The target is the bacterial protein XisI.

Target sequence: MDKLESYRCCIQTLLEKYAQSKFLNNEAENQLFFDPIRNHYQLMRVGWKDLERIYYTVLHFDIKDGKIWLQHNATDVDVGQELMEMGVAQEDIVLGLHPAYKRPYTGYGIA

Starting minibinder: SRKAAIARFLNSREGRRIDREVERIKENFGYMSDEEKEEAKRYYYRELVRLYPDDEDLAREIADILFAGQ

Structure prediction before any mutation:
Amino acid sequence: MDKLESYRCCIQTLLEKYAQSKFLNNEAENQLFFDPIRNHYQLMRVGWKDLERIYYTVLHFDIKDGKIWLQHNATDVDVGQELMEMGVAQEDIVLGLHPAYKRPYTGYGIA
Amino acid sequence: SRKAAIARFLNSREGRRIDREVERIKENFGYMSDEEKEEAKRYYYRELVRLYPDDEDLAREIADILFAGQ
């Protein structure tokens, strides 16, 4: 399996894991959005809790030039570490959710 | 180490929230007075000190990184 396909599998496996989270009620759902042609991968949470709108991105990854870009992370977890545990090279993880000048401080790749 | 602590901050949920808020404020600096800019910087420095009460130098260094380029 080539590196790009391996990274696609890592991202999808990770997002599917987070999509299995359970809720105390059934007013919200996890929605997976996978575009393997354009390499956009997203998990959203959508619903209502009484009058409160539940509508936000949980995790958003892109693959750009052979690297995994973390564009958004609403979890408590450093998900880059989970990707590394799955075999992703640390330098191939870019925290796109920080502006470029901050990325050298993250320990991950800088693009 | 100091380097590892900064990475842990930037990679944490609270660090990501603060980073996003500061970047939003920086996008609006052109519409803010010098006093408003300094108040914003003081506010986030105090928030960082709350996160790192035993290492104010770390809190200061993180604040400098967050507001760099302004």

All structures and outcomes here come from computational prediction, so real binding may differ.

The first step, p.Arg16Val/p.Glu23Asp, is strongly disfavored by the calculation. In the starting design, the binder's Arg16 in helix 2 hydrogen-bonds to the backbone of target Asn73 and Thr75 and lies against Leu97, while Glu23 rests on target Pro99 and forms a salt bridge with Lys102. Valine cannot make those side-chain hydrogen bonds, and aspartate keeps the charge with less reach. The variant cannot be placed reliably on the target, and either change could be responsible.

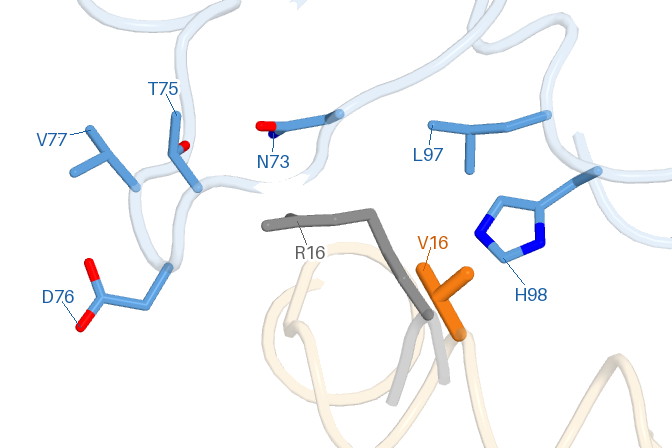
The p.Arg16Val change near target Asn73, Thr75 and Leu97, with the old side chain in gray, the new one in orange and target residues in blue. Each close-up shows one of several predicted models, with close polar atoms joined by dashes; the description keeps to bonds found in a majority of the models.

Step 2 tries p.Ile65Val on the starting design, and the calculation strongly disfavors it. Ile65, in helix 4, leans on target Tyr105 and hydrogen-bonds through its backbone to Tyr101. Valine is just one carbon smaller, yet the predicted binding mode becomes uncertain. Thinner hydrophobic contact may contribute, though the contacts hardly explain so large an effect.

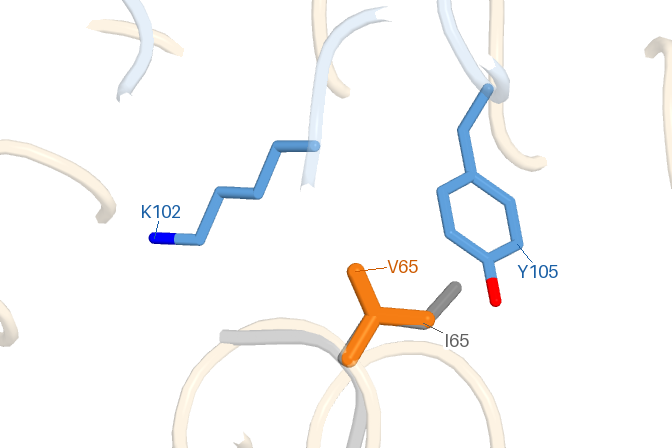
The p.Ile65Val change beside target Lys102 and Tyr105.

Next comes p.Ala68Gly, which is favored by the calculation. Ala68, in the loop after helix 4, sits against target Tyr101. Glycine replaces that contact with a backbone hydrogen bond to the same tyrosine, and the backbone of binder Leu66 gains one to target Lys102. Glycine's flexibility probably lets the main chain settle closer to these partners. This design becomes the baseline.

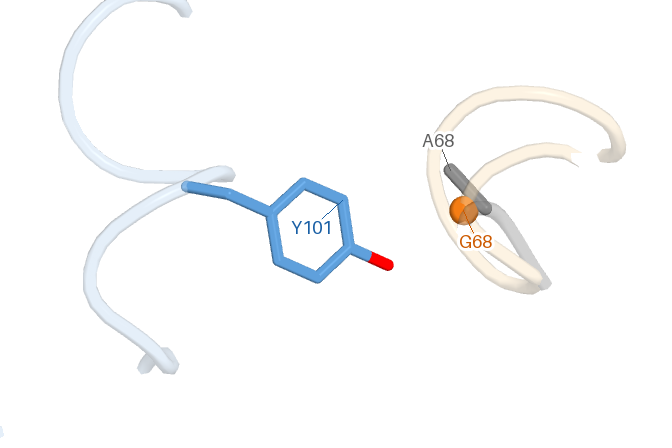
The p.Ala68Gly change next to target Tyr101.

With p.Ile6Leu/p.Arg16Gln, step 4 is heavily disfavored. Leu6, in helix 1, touches target Tyr105 as isoleucine does. The shorter, neutral Gln16 keeps the contact with target Leu97 but gives up the hydrogen bonds to Asn73 and Thr75. Along helix 2, binder Arg13 also loses its salt bridge to target Asp76, and Asp19 and Glu23 no longer nestle against target His98 and Pro99. The helix seems to loosen, although this pair alone cannot show which change is to blame.

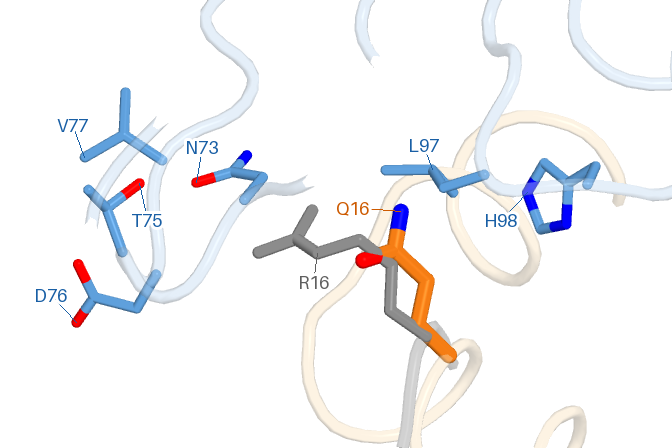
The p.Arg16Gln change among target Asn73, Thr75, Leu97 and His98.

The calculation disfavors step 5, p.Arg42Glu/p.Ile65Val. Position 42, in helix 3, has no lasting contact with the target as either residue. In this design, which carries Gly68, Val65 keeps both the backbone hydrogen bond to target Tyr101 and the contact with Tyr105. The contacts therefore leave the decline unexplained: it could stem from the smaller side chain, the charge reversal or both.

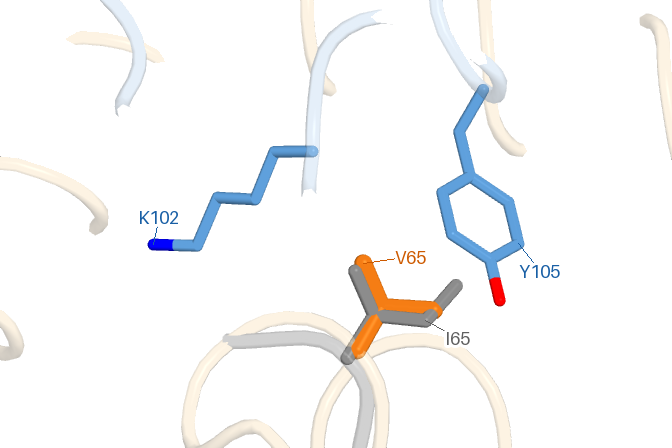
The p.Ile65Val change with target Lys102 and Tyr105.

Step 6, p.Ala7Tyr/p.Arg13Tyr, is disfavored by a wide margin. In helix 1, Tyr7 extends alanine's contact with target Thr106 to Gly107. In helix 2, Tyr13 lies against target Thr75 and Asp76 but cannot reproduce arginine's salt bridge to Asp76. Losing that charge pair is a plausible cost, though the bulk at position 7 may also matter.

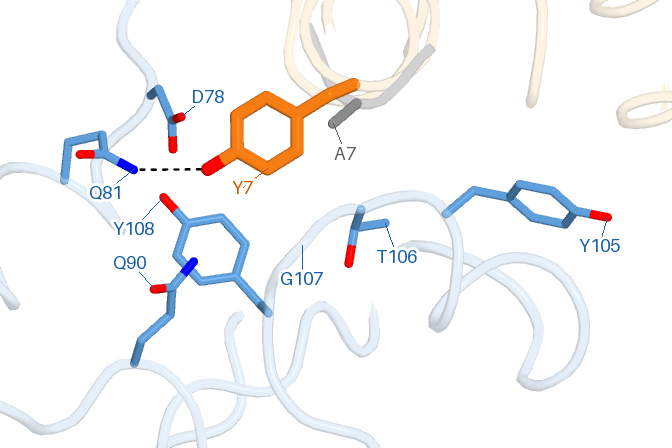
The p.Ala7Tyr change near target Tyr105, Thr106, Gly107 and Tyr108.

The single change p.Asn11Gln is strongly disfavored. Asn11, in helix 1, hydrogen-bonds to the backbone of target Thr106 and touches Tyr108. Glutamine reaches target Asp78 and Leu95 as well as Tyr108, but the hydrogen bond disappears, as do the binder's Ile6 contact with target Tyr105 and its Leu66 bond to Lys102. The extra methylene probably carries the amide past its partner and shifts the binder.

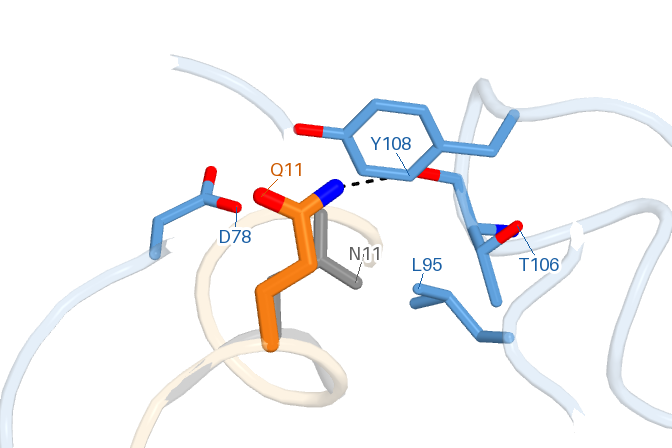
The p.Asn11Gln change among target Asp78, Leu95, Thr106 and Tyr108.

Step 8 takes p.Arg16Gln by itself, and it is disfavored by the calculation. Again, glutamine stays against target Leu97 while the hydrogen bonds to Asn73 and Thr75 vanish. A new contact between binder Arg13 and target Thr75 apparently does not make up for leaving those backbone groups unpartnered. The decline is smaller than in step 4, suggesting that Leu6 adds to the cost in that pairing.

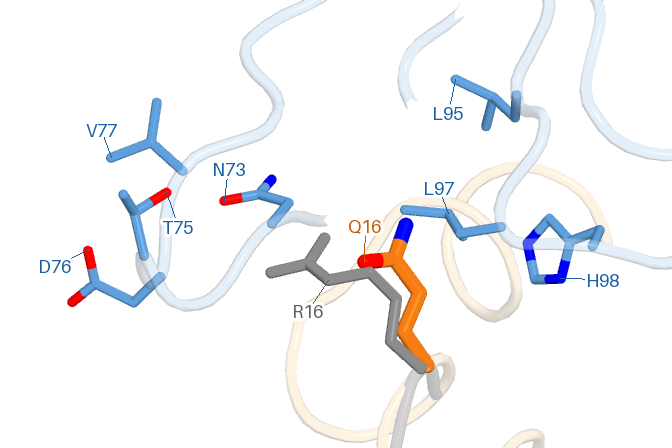
The p.Arg16Gln change near target Asn73, Thr75, Leu95 and Leu97.

In step 9, the calculation comes down heavily against p.Ile6Tyr. The baseline's Ile6 offers a compact hydrophobic surface to the ring of target Tyr105. With tyrosine, no dependable arrangement of the complex emerges, perhaps because a long, rigid ring does not fit where helix 1 meets the target.

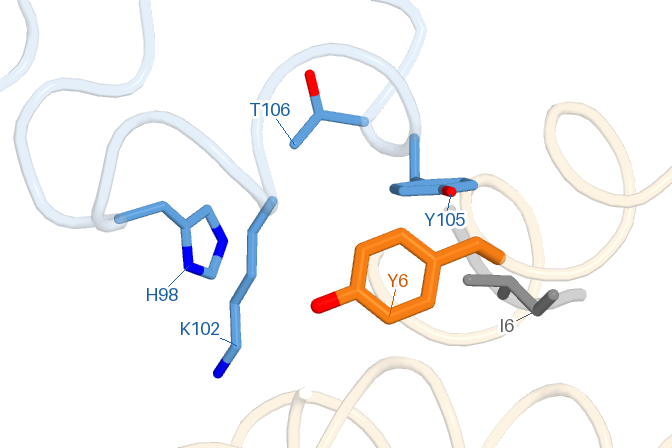
The p.Ile6Tyr change with target His98, Lys102, Tyr105 and Thr106.

At the same position, p.Ile6Phe is also strongly disfavored. Phenylalanine lacks tyrosine's hydroxyl, yet the contact with target Tyr105 again gives way to an uncertain placement. Taken together, the two variants point to the ring's size or shape as the likely problem.

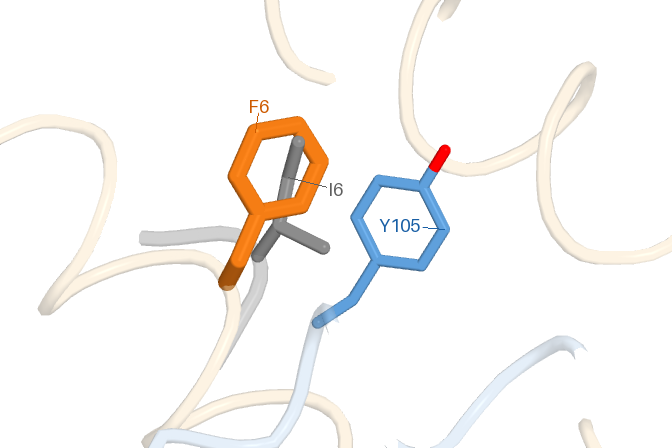
The p.Ile6Phe change beside target Tyr105.

Step 11 introduces p.Leu10His, which the calculation strongly disfavors. Leu10, in helix 1, tucks against target His98, Tyr105 and Thr106, and its backbone hydrogen-bonds to His98. Histidine puts a flat, polar ring in this sheltered spot, where an aliphatic chain is probably a better fit. The binder's position can no longer be predicted with confidence.

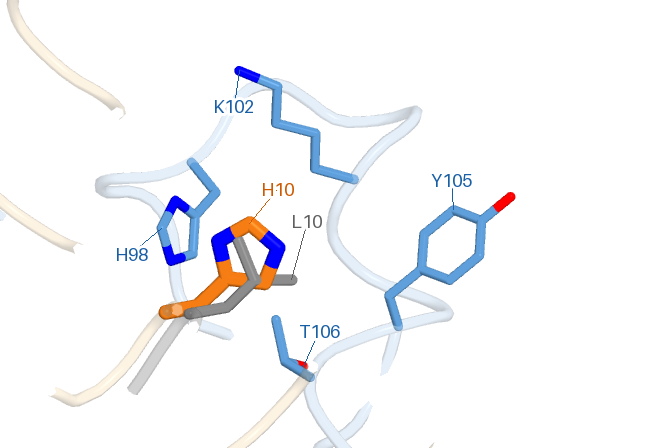
The p.Leu10His variant laid onto the earlier design's pose, with target His98, Tyr105 and Thr106.

The pair p.Ala7Val/p.Glu23Trp is sharply disfavored. Valine adds a branched side chain, less suited to a helix, where Ala7 meets target Thr106. Tryptophan removes Glu23's salt bridge with target Lys102 and brings a large ring toward Pro99. Either could be disruptive, and without a trustworthy model of the complex their effects cannot be separated.

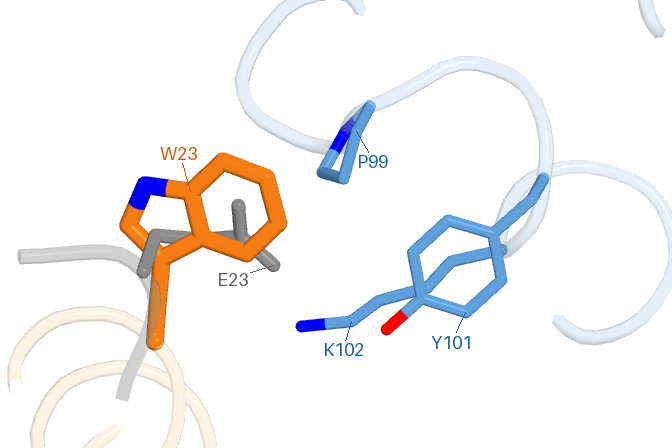
The p.Glu23Trp change near target Pro99, Tyr101 and Lys102.

Step 13, p.Ala7Ser/p.Ile65Gln, is strongly disfavored by the calculation. Both changes make a nonpolar contact polar: binder position 7 against target Thr106, and position 65 against Tyr105. The prediction settles on no clear binding mode. Losing isoleucine's hydrophobic surface would fit the earlier valine results, but serine's share is unknown.

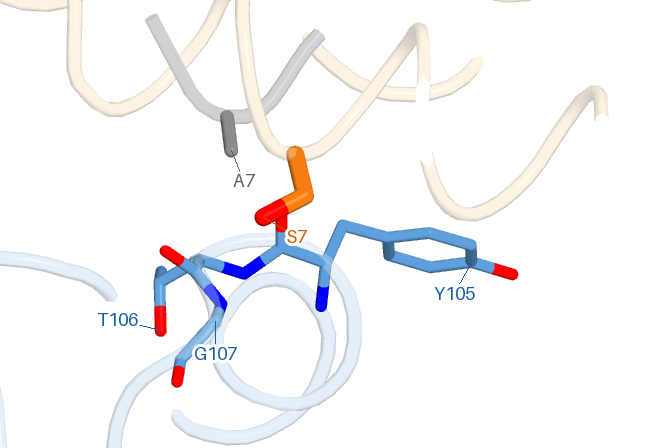
The p.Ala7Ser change beside target Tyr105, Thr106 and Gly107.

The calculation strongly disfavors p.Phe67Pro in step 14. Phe67 only grazes target Tyr101, yet the variant has no convincing position on the target. Proline may distort the end of helix 4, where the neighboring binder residues 65, 66 and 68 all use their backbones to hydrogen-bond to Tyr101.

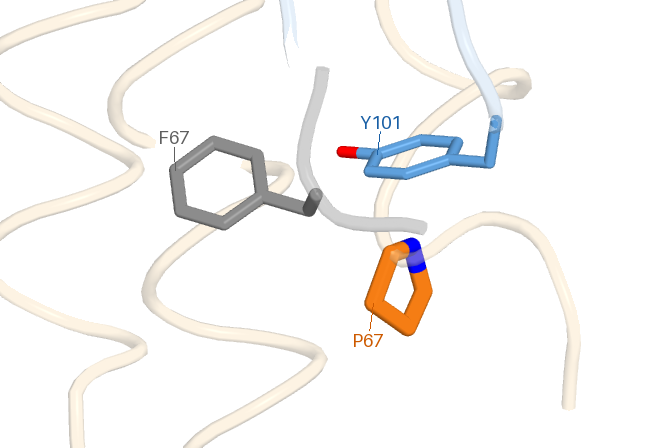
The p.Phe67Pro change next to target Tyr101.

Step 15 combines p.Leu10Ile/p.Arg16Met and is strongly favored by the calculation. Ile10 keeps the contact with target Tyr105 but lets go of His98 and Thr106. Met16 lies against target Asp76 and Val77, while the binder's Arg20, one helical turn along, takes over the hydrogen bonds to the backbone of Asn73 and Thr75. Binder Ala7 draws away from target Thr106, and Asp19 from His98.

The handover may explain why replacing Arg16 succeeds here: methionine adds a flexible hydrophobic contact while the target backbone stays partnered, which does not happen with glutamine. Neither change is tested alone, so the credit belongs to the pair. Both join Gly68 in the new baseline.

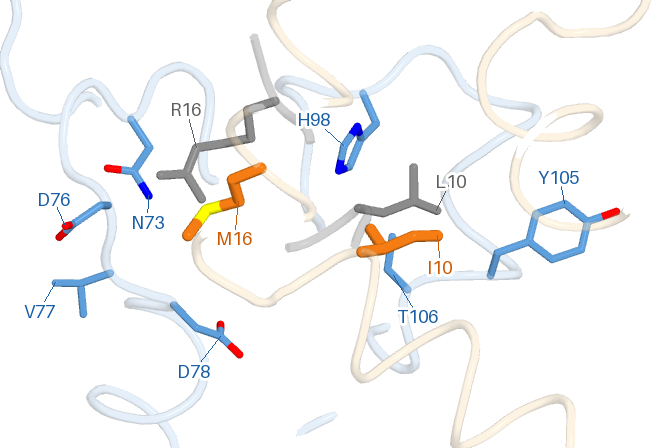
The p.Leu10Ile/p.Arg16Met changes with target Asn73, Asp76, Val77, His98 and Tyr105.

For p.Ala7Lys, the calculation is essentially neutral. Ala7 now only brushes the target, whereas lysine reaches Thr106 and Gly107. Binder Ile10 meanwhile trades target Tyr105 for His98 and Thr106. The contacts seem to be redistributed with no net benefit, and the baseline keeps alanine.

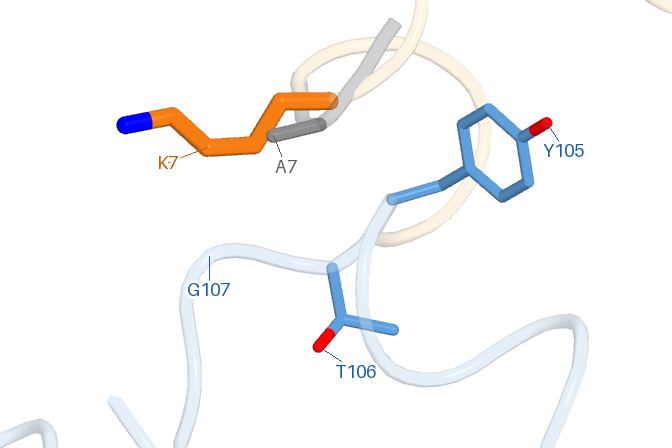
The p.Ala7Lys change near target Tyr105, Thr106 and Gly107.

Step 17, p.Ile10Lys/p.Asn11Arg, is heavily disfavored. Lysine puts a charge where Ile10 meets the ring of target Tyr105. Arginine could in principle pair with target Asp78, which Asn11 touches, but it replaces the short amide that bonds to the Thr106 backbone. No reliable complex is predicted. Both changes echo earlier trouble at these positions, and either could account for the result.

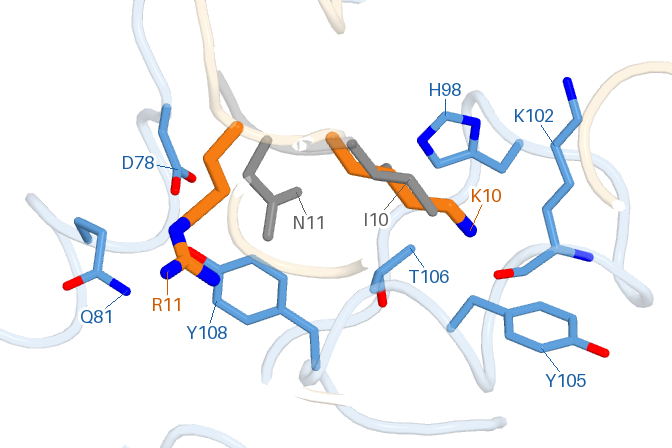
The p.Ile10Lys/p.Asn11Arg variant laid onto the earlier design's pose, with target Asp78, His98, Tyr105 and Thr106.

On its own, p.Ile6Leu is neither favored nor disfavored to any clear degree. Leucine preserves the contact with target Tyr105, while binder Ile10 shifts from Tyr105 toward His98 and Thr106. In this background, an aliphatic side chain of the same size appears to serve about as well, unlike the aromatic rings tried earlier. The baseline retains Ile6.

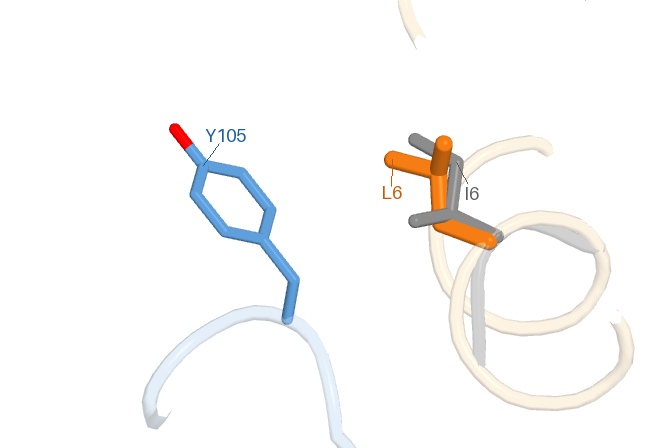
The p.Ile6Leu change beside target Tyr105.

The best design overall carries p.Leu10Ile/p.Arg16Met/p.Ala68Gly. The calculation strongly favors it over the starting design and predicts its interface with confidence.

Final sequence: SRKAAIARFINSREGMRIDREVERIKENFGYMSDEEKEEAKRYYYRELVRLYPDDEDLAREIADILFGGQ

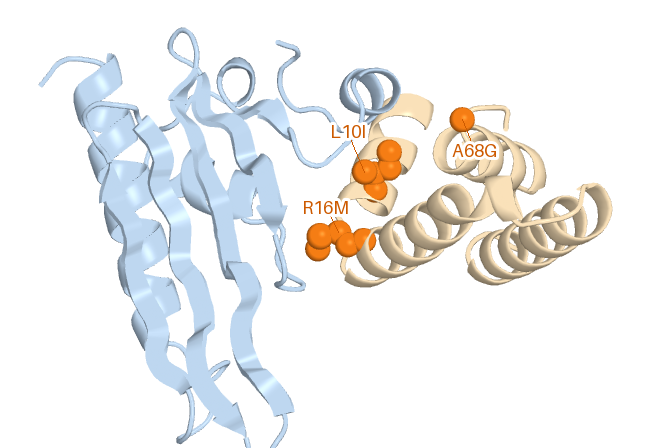
The final complex, with the target in pale blue, the binder in pale orange and the side chains that differ from the start as orange spheres.

For this target, the predictions favor medium-sized aliphatic side chains around its Tyr105: isoleucine or leucine at binder positions 6 and 10, and isoleucine at 65. They favor Asn11 for bonding to the backbone of target Thr106, and an arginine that can reach the backbone of target Asn73 and Thr75. In the best design that is Arg20, with Met16 lying against target Asp76 and Val77 and Ile10 accompanying it.

The preferred design also keeps complementary charges, with binder Arg13 facing target Asp76 and binder Asp19 and Glu23 facing target Lys102, although none of these is tested in isolation. Target Tyr101 takes hydrogen bonds from binder Lys26 and from the backbone at positions 65, 66 and 68, where glycine at 68 is favored over alanine.

The predictions argue against aromatic rings at position 6, polar or charged residues at 10, longer side chains at 11, smaller or polar ones at 65, and proline at 67. They also disfavor removing Arg16 unless another residue takes over its hydrogen bonds. Touching more of the target, as at position 7, brings no predicted gain by itself.